Researcher: The target, a PadR family transcriptional regulator from a Candidatus Bathyarchaeota archaeon, reads: MAPNAKETLLEIERRFINSFLDILILLTLYSQGGELGGYDIIKHLQADYGFLVSPGTVYSCLYYMERDGLLRGAQHGKKRVYFLTEEGTKTARIILEARDKFINFISMTLHKSCNVNLLSPQLSIPFSSRESLPDA

The starting design, a 92-residue minibinder, reads: SEELKKLLEEIKNAKSVEELKEKLIKFAEKLKEVYGPDDEGLDELFQFMIGATKEAENIKDLIAIVSIAADAAEGEVQELLLEALEIVKRKQ

Predicted complex (target, then binder):
Amino acid sequence: MAPNAKETLLEIERRFINSFLDILILLTLYSQGGELGGYDIIKHLQADYGFLVSPGTVYSCLYYMERDGLLRGAQHGKKRVYFLTEEGTKTARIILEARDKFINFISMTLHKSCNVNLLSPQLSIPFSSRESLPDA
Amino acid sequence: SEELKKLLEEIKNAKSVEELKEKLIKFAEKLKEVYGPDDEGLDELFQFMIGATKEAENIKDLIAIVSIAADAAEGEVQELLLEALEIVKRKQ
């Protein structure tokens, strides 16, 4: 039995969130002043994206982002706190400035592949805990 | 458990980065066995530890991995991970 439309959309959303998790973490830290504990990062992401965010994937992403120089972690007592580096801050700004170009790229790519909508597609609907719709 | 305390002692006695990685993986695997079935969040945490430790290249990497895990844990699991963290820090 083929997946229904809701199941298909949910899988697309899950793949998008996980594929761009590093960007989402970067922007979360940027919006919160550049300093958060790991648990607080997860709480922020889950508040916006619910069960689409796996804590285990976040831990891995934080580890590799630190190795890549976008974040710096420091032990404060029993907790680990993450800070945006200068390079991380610059990267976050670049991403925010390029957001419209990025959205347009995705929209154009899907239209080329599908060719089912000759009219301009509706722009994205916020993800968060609400149901998401595909760009069409 | 007694096996977790034994594994902490093995971590303390490790004499190379490769041996330290091996002992940390065994420690994380035991934590996953004991705590993972009843707590999906801890199960994912220990899976992170196992995967990241396999790819770690030096003591600095291992400190970060254990530190991340300790931050994410609470209670007796956090205390065990903090103990492991102090042991690994002394290997620097």
């Amino acid at each position: 039995m083929a997946p229904n439309a809701k199941e298909t959309l949910l899988e697309i959303e899950r793949r998008f969130i996980n594929s761009f998790l590093d960007i989402l973490i970067l922007l979360t830290l940027y919006s919160q002043g550049g300093e958060l504990g790991g648990y607080d990062i997860i709480k922020h992401l889950q508040a916006d994206y619910g069960f689409l965010v796996s804590p285990g994937t976040v831990y891995s992403c934080l580890y590799y982002m630190e190795r890549d120089g976008l974040l710096r972690g420091a032990q404060h007592g029993k907790k680990r706190v993450y800070f945006l580096t200068e390079e991380g801050t610059k990267t976050a700004r670049i991403i925010l400035e390029a957001r419209d170009k990025f959205i347009n790229f995705i929209s154009m790519t899907l239209h080329k592949s599908c060719n089912v909508n000759l009219l301009s597609p509706q722009l994205s609907i916020p993800f968060s805990s609400r149901e998401s719709l595909p760009d069409a | 458990s007694e096996e977790l305390k034994k594994l902490l002692e093995e971590i303390k006695n490790a004499k190379s980065v490769e041996e330290l990685k091996e002992k940390l993986i065994k420690f994380a695997e035991k934590l996953k066995e004991v705590y993972g079935p009843d707590d999906e969040g801890l199960d994912e945490l220990f899976q992170f530890m196992i995967g990241a430790t396999k790819e770690a290249e030096n003591i600095k990497d291992l400190i970060a991995i254990v530190s991340i895990a300790a931050d994410a844990a609470e209670g007796e699991v956090q205390e065990l991970l903090l103990e492991a963290l102090e042991i690994v820090k002394r290997k620097q």

Where do they meet?

Modeller: Binder helix 3 and the following loop lie along a target helix bearing Y59, S60, Y63, Y64 and R67. Helix 4 also meets Y59 and Y63 and, with helix 5, reaches a strand and loop region presenting target Q75, K78, K79 and R80. No binder here has been made or tested; all structures and binding effects are predictions.

Researcher: Is the binder with I65F and E79W a weaker or stronger partner?

Modeller: Much weaker, by prediction. I65 rests against target Y63, and E79 forms a salt bridge with target K78. Added bulk or lost charge could be responsible, but the variant has no reliable pose to inspect.

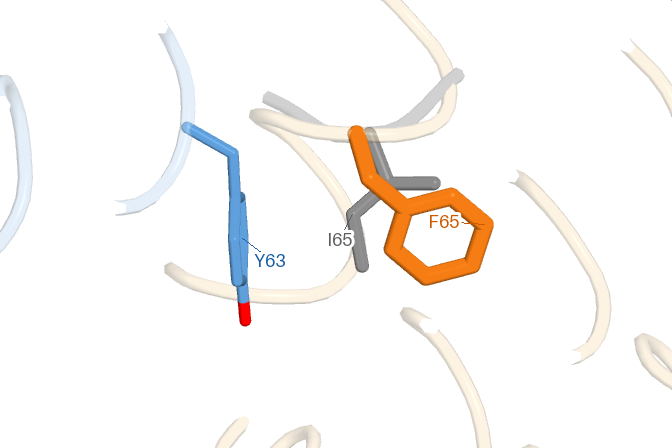
I65F beside target Y63, with the old side chain gray, the new one orange and target residues blue. Each close-up shows one of several predicted models, with close polar atoms joined by dashes; only those that persist from model to model count as bonds in the text.

Researcher: Would you expect D61S with S67H to destabilise the complex?

Modeller: Yes, it is likely destabilised. The larger H67 keeps serine's hydrogen bonding to target R80 but not to Q75. D61 only grazes the target, yet binder E57 loses its salt bridge to target R67.

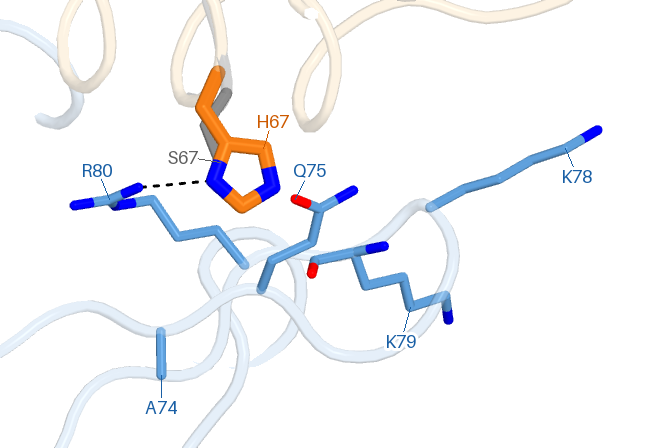
S67H near target Q75 and R80.

Researcher: Rate Q78K with L85T: helps, hurts, or neutral?

Modeller: It hurts badly in the prediction. Binder position 78 still touches target K78, now pairing like charges, while the shorter T85 gives up leucine's contact with target Q75. Binder S67 also loses its hydrogen bonds.

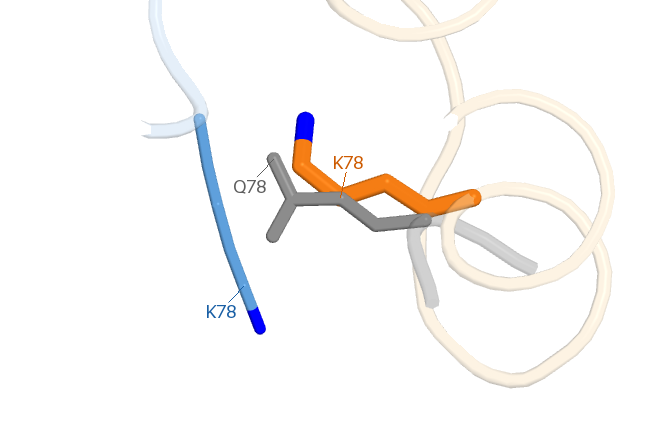
Q78K beside target K78.

Researcher: Evaluate the effect of A52R with S67G on affinity.

Modeller: Predicted affinity increases, making this the current lead. Alanine touches only target Y63, whereas the long arginine lies against Y63 and Y64 and hydrogen-bonds to S60 and Y64. G67 surrenders serine's bonds to target Q75 and R80, so those appear dispensable. Neither replacement can take sole credit.

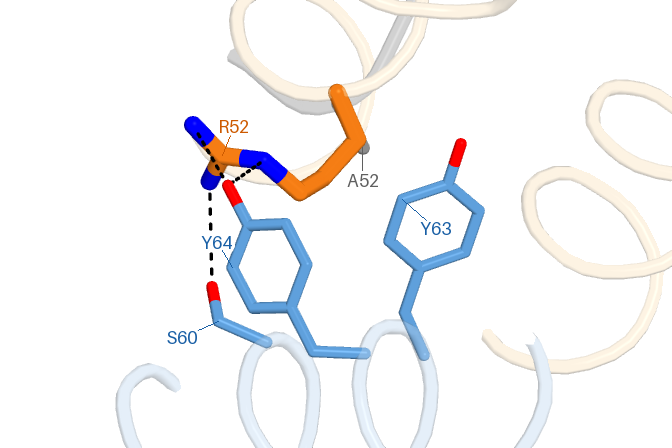
A52R among target S60, Y63 and Y64.

Researcher: Does F48S with A72S weaken or strengthen the lead's grip?

Modeller: It greatly weakens the modelled grip. F48 covers target Y59, S60 and Y63, a surface serine is too small to span. S72 adds a hydrogen bond to target Y59, apparently poor compensation.

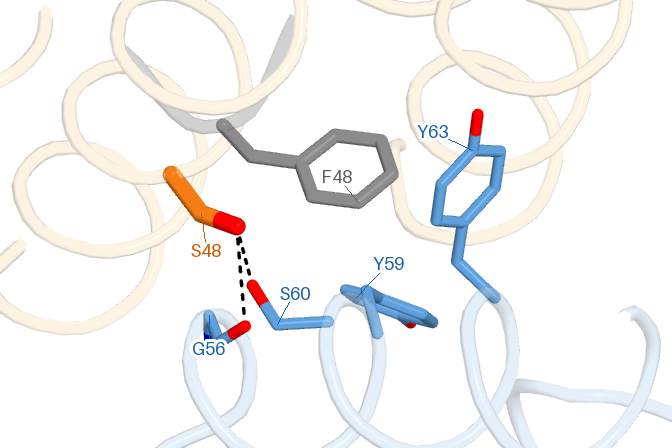
F48S facing target Y59, S60 and Y63.

Researcher: Is the E57Y, D71Y variant a weaker or stronger partner?

Modeller: Far weaker, the prediction suggests, with no dependable pose. In the lead, E57 pairs with target R67 and D71 with target K79. Bulky, uncharged tyrosines cannot reproduce those salt bridges, which may explain it.

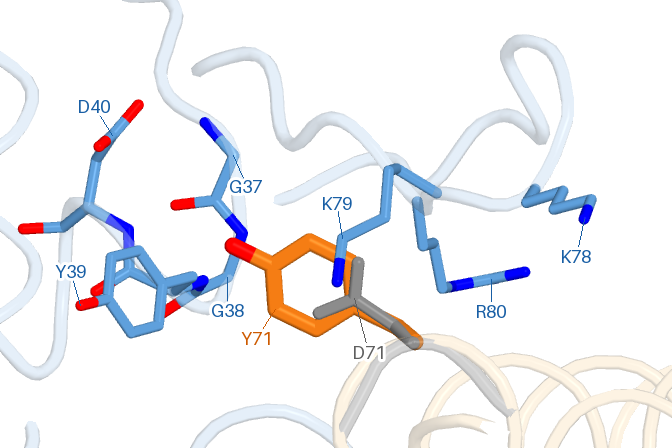
D71Y, overlaid on the earlier design's pose, near target Y39, K79 and R80.

Researcher: Would you expect R52M with E55L to destabilise the complex?

Modeller: Yes, severely, by prediction. M52 still lies against target Y63 and Y64 but lacks arginine's hydrogen bonds, and L55 drops glutamate's bond to Y64. Leaving that tyrosine without these polar partners may be costly.

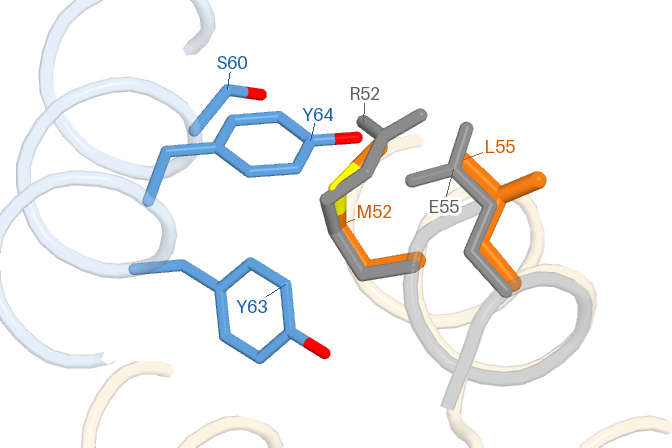
R52M and E55L near target S60, Y63 and Y64.

Researcher: How does R52L with I63Y rate?

Modeller: It is predicted to hurt. L52 touches target S60, Y63 and Y64 without hydrogen bonding, and binder F48 slips off target Y59 and Y63. Binder position 63 only brushes the target with either side chain.

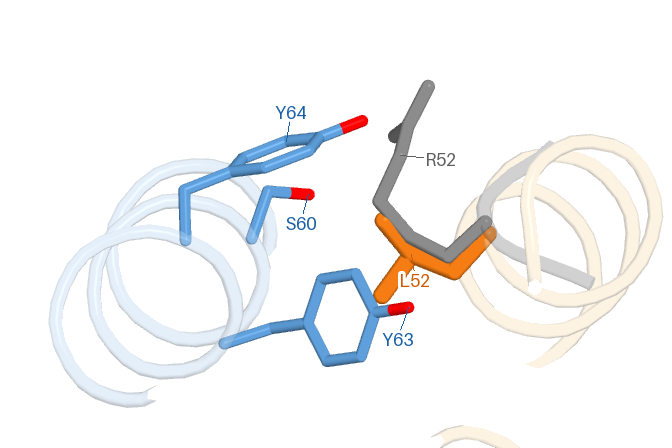
R52L beside target S60, Y63 and Y64.

Researcher: Evaluate A70S with L82F.

Modeller: Computed affinity increases, and this becomes the current lead, retaining R52 and G67. Alanine scarcely reaches target K78, but serine's hydroxyl bonds to its backbone. F82 extends leucine's contact with target K78 to G77, and binder D71 gains a backbone-to-backbone bond with K78. Together they seem to secure this loop.

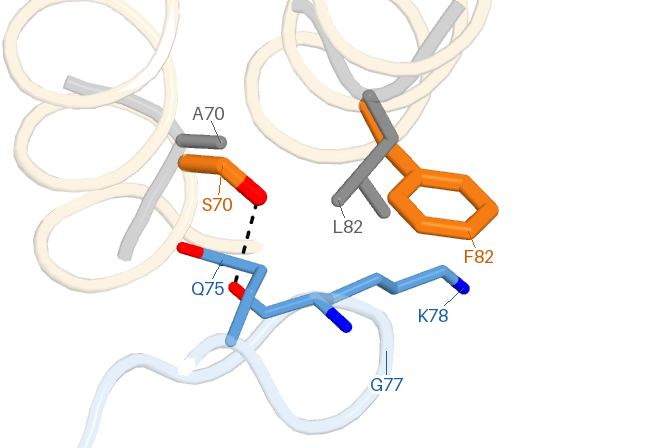
L82F and A70S by target Q75, G77 and K78.

Researcher: Does L45H with R52S weaken or strengthen the grip?

Modeller: It sharply weakens the predicted grip. The more polar H45 largely loses leucine's contact with target Y59, and the short S52 keeps only Y63. Binder F48 also leaves Y59, so both ends of the aromatic patch seem less well covered.

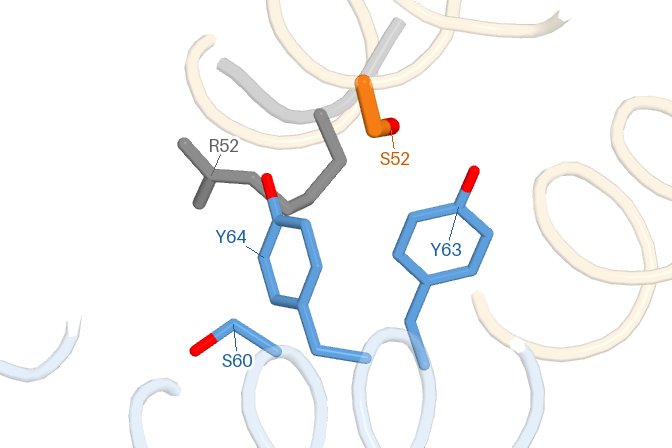
R52S facing target S60, Y63 and Y64.

Researcher: Is the R52L, I68F variant a weaker or stronger partner?

Modeller: Apparently neither, by prediction, so the lead stays. L52 again keeps contact without hydrogen bonds, and F68 meets target Y59 and Y63 as isoleucine does. Binder L45 and F48 leave those tyrosines, while D71 gains a bond to Y59. Arginine's hydrogen bonds thus look replaceable in this combination.

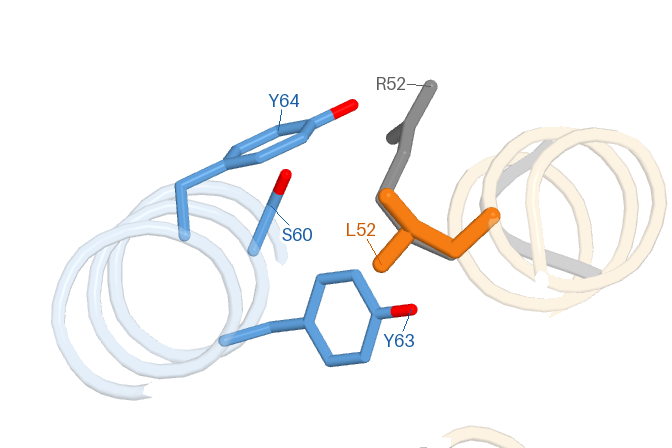
R52L against target S60, Y63 and Y64.

Researcher: Would you expect F48N with E79R to destabilise the complex?

Modeller: Yes, it is likely destabilised. The small, polar N48 abandons the target tyrosines that phenylalanine covers. R79 reverses the charge that paired with target K78 and makes no lasting contact.

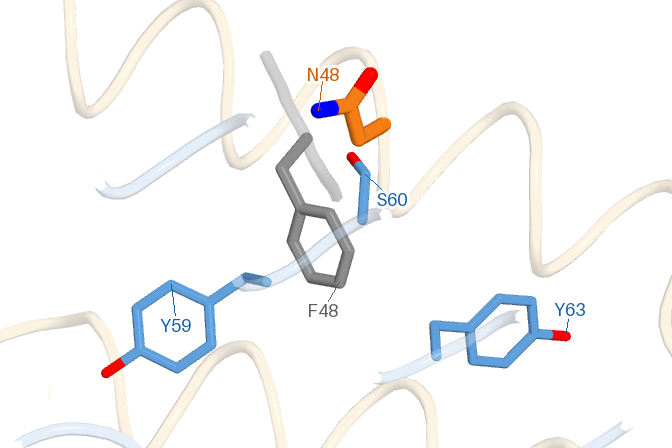
F48N near target Y59, S60 and Y63.

Researcher: Rate A64D with D71N.

Modeller: It hurts greatly in the prediction, and the pose is uncertain. A64 sits against target Y63, probably an awkward place for a charge. N71 removes the charge that pairs with target K79.

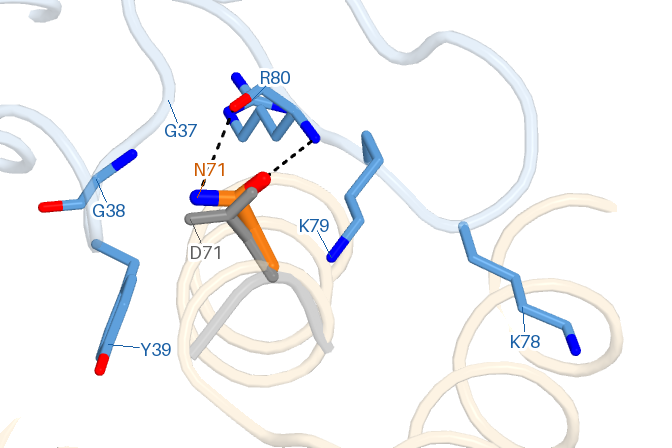
D71N near target Y39, K78, K79 and R80.

Researcher: What do L45W and I65Y together do to affinity?

Modeller: Predicted affinity falls steeply, with no trustworthy pose. L45 meets target Y59 and I65 meets target Y63. Large rings may crowd these spots, though both aromatics at 65 come with another replacement.

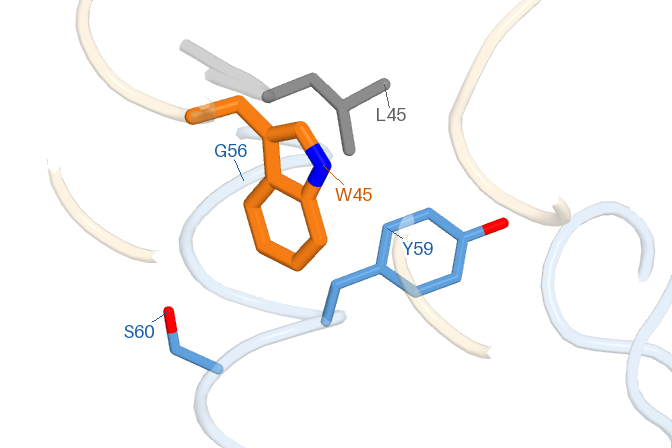
L45W near target G56, Y59 and S60.

Researcher: Does E44D with A64I weaken or strengthen the grip?

Modeller: Neither; the modelled grip is essentially unchanged, and the lead stays. The shorter D44 loses glutamate's bond to the target G56 backbone, while I64 keeps alanine's contact with target Y63 and adds E66. These effects may cancel, or both be small.

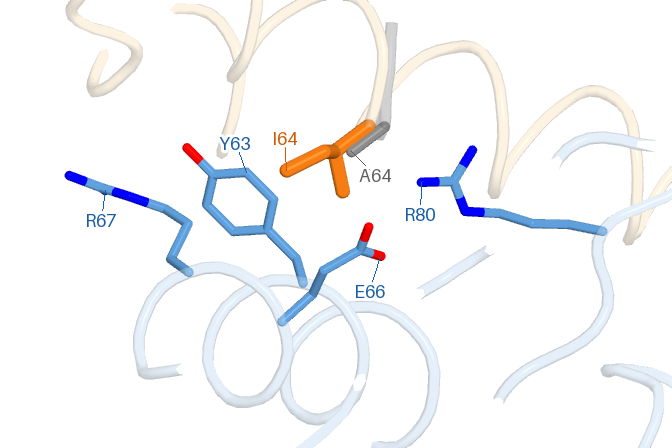
A64I beside target Y63 and E66.

Researcher: Is the G67T, S70D variant a weaker or stronger partner?

Modeller: Much weaker, by prediction, and without a credible pose. Threonine adds branching where glycine just skirts target Q75 and R80. Aspartate replaces the hydroxyl that bonds to the target K78 backbone.

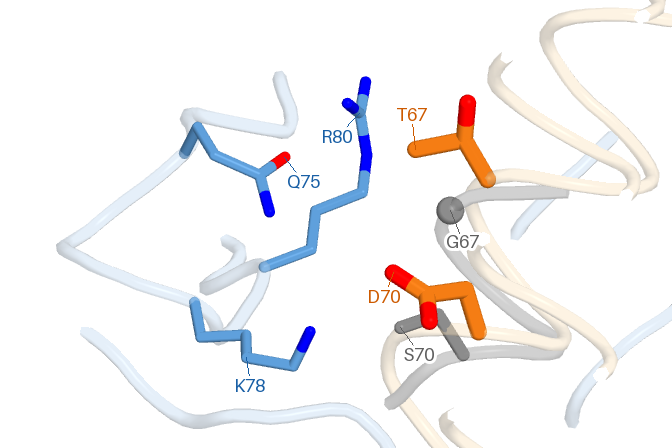
G67T and S70D near target Q75, K78 and R80.

Researcher: Would you expect S70D with A72K to destabilise the complex?

Modeller: Yes, it is likely heavily destabilised, again with no reliable pose. The serine hydroxyl goes, and a long, charged lysine replaces the alanine against target Y59. Aspartate at 70 is suspect despite the basic surroundings, but it never appears alone.

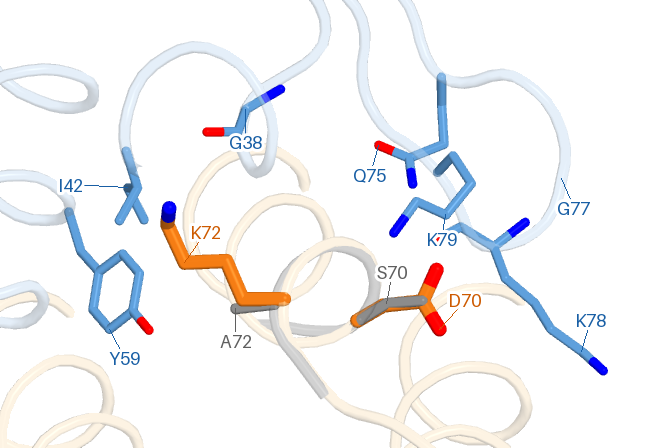
A72K and S70D, overlaid on the earlier design's pose, near target Y59, K78 and K79.

Researcher: How does A56L with E57Y rate?

Modeller: It is predicted to hurt badly. L56 reaches target Y63, which alanine hardly does, but binder D61 and A64 lose contact with it. Y57 forfeits the salt bridge to target R67 and finds no steady partner.

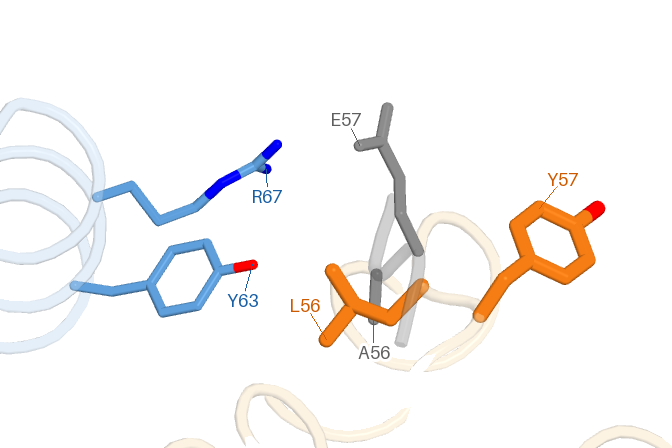
A56L and E57Y near target Y63 and R67.

Researcher: Evaluate E55Q with D71S.

Modeller: Computed affinity decreases. Q55 preserves the hydrogen bond to target Y64. S71 keeps backbone bonding with target K78, K79 and R80 but loses the K79 salt bridge and the bond to the Y39 backbone, making it the likelier cause.

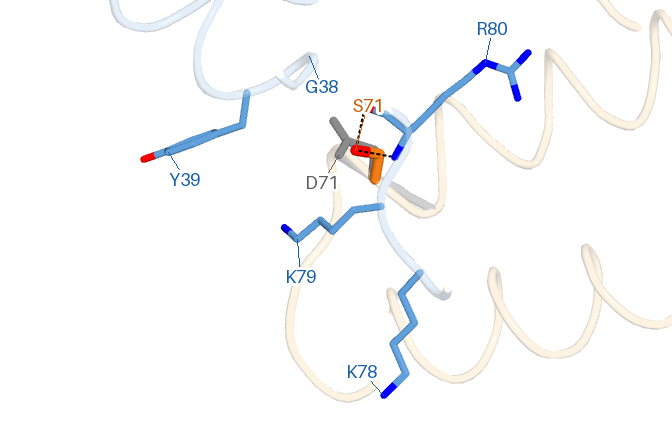
D71S among target Y39, K78, K79 and R80.

Researcher: Which design comes out best?

Modeller: The one carrying A52R, S67G, A70S and L82F, predicted to bind far better than the start, with a confidently modelled interface: SEELKKLLEEIKNAKSVEELKEKLIKFAEKLKEVYGPDDEGLDELFQFMIGRTKEAENIKDLIAIVGIASDAAEGEVQELLFEALEIVKRKQ

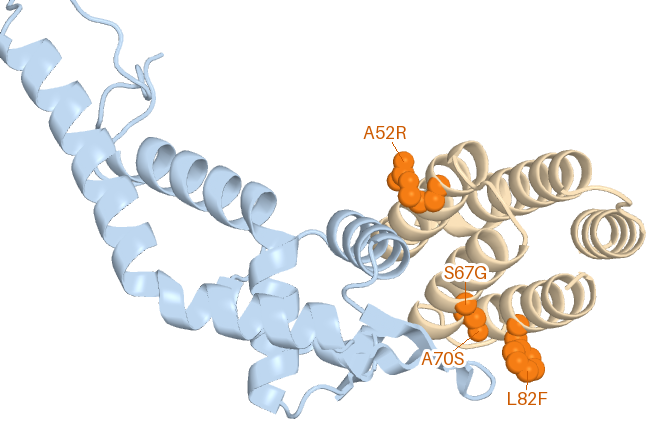
The final complex, target pale blue and binder pale orange, with side chains that differ from the start as orange spheres.

Researcher: What does this target want from a binder?

Modeller: The predictions favor nonpolar cover for target Y59 and Y63, from binder L45, F48, A64, I65, I68 and A72, with some room for isoleucine at 64 or phenylalanine at 68. Near target Y64, they favor a long side chain at 52, arginine in the best design, and a hydrogen-bonding one at 55.

They also favor acidic binder residues at 57, 71 and 79, opposite target R67, K79 and K78 respectively. Glycine at 67, a small hydroxyl at 70, phenylalanine at 82 and leucine at 85 suit the strand and loop region.

They disfavor small polar residues at 48, large rings at 45 or 65, added charge at 64, 70 or 72, and removal of the salt bridges. Because the replacements come in pairs, each single-position preference remains an inference.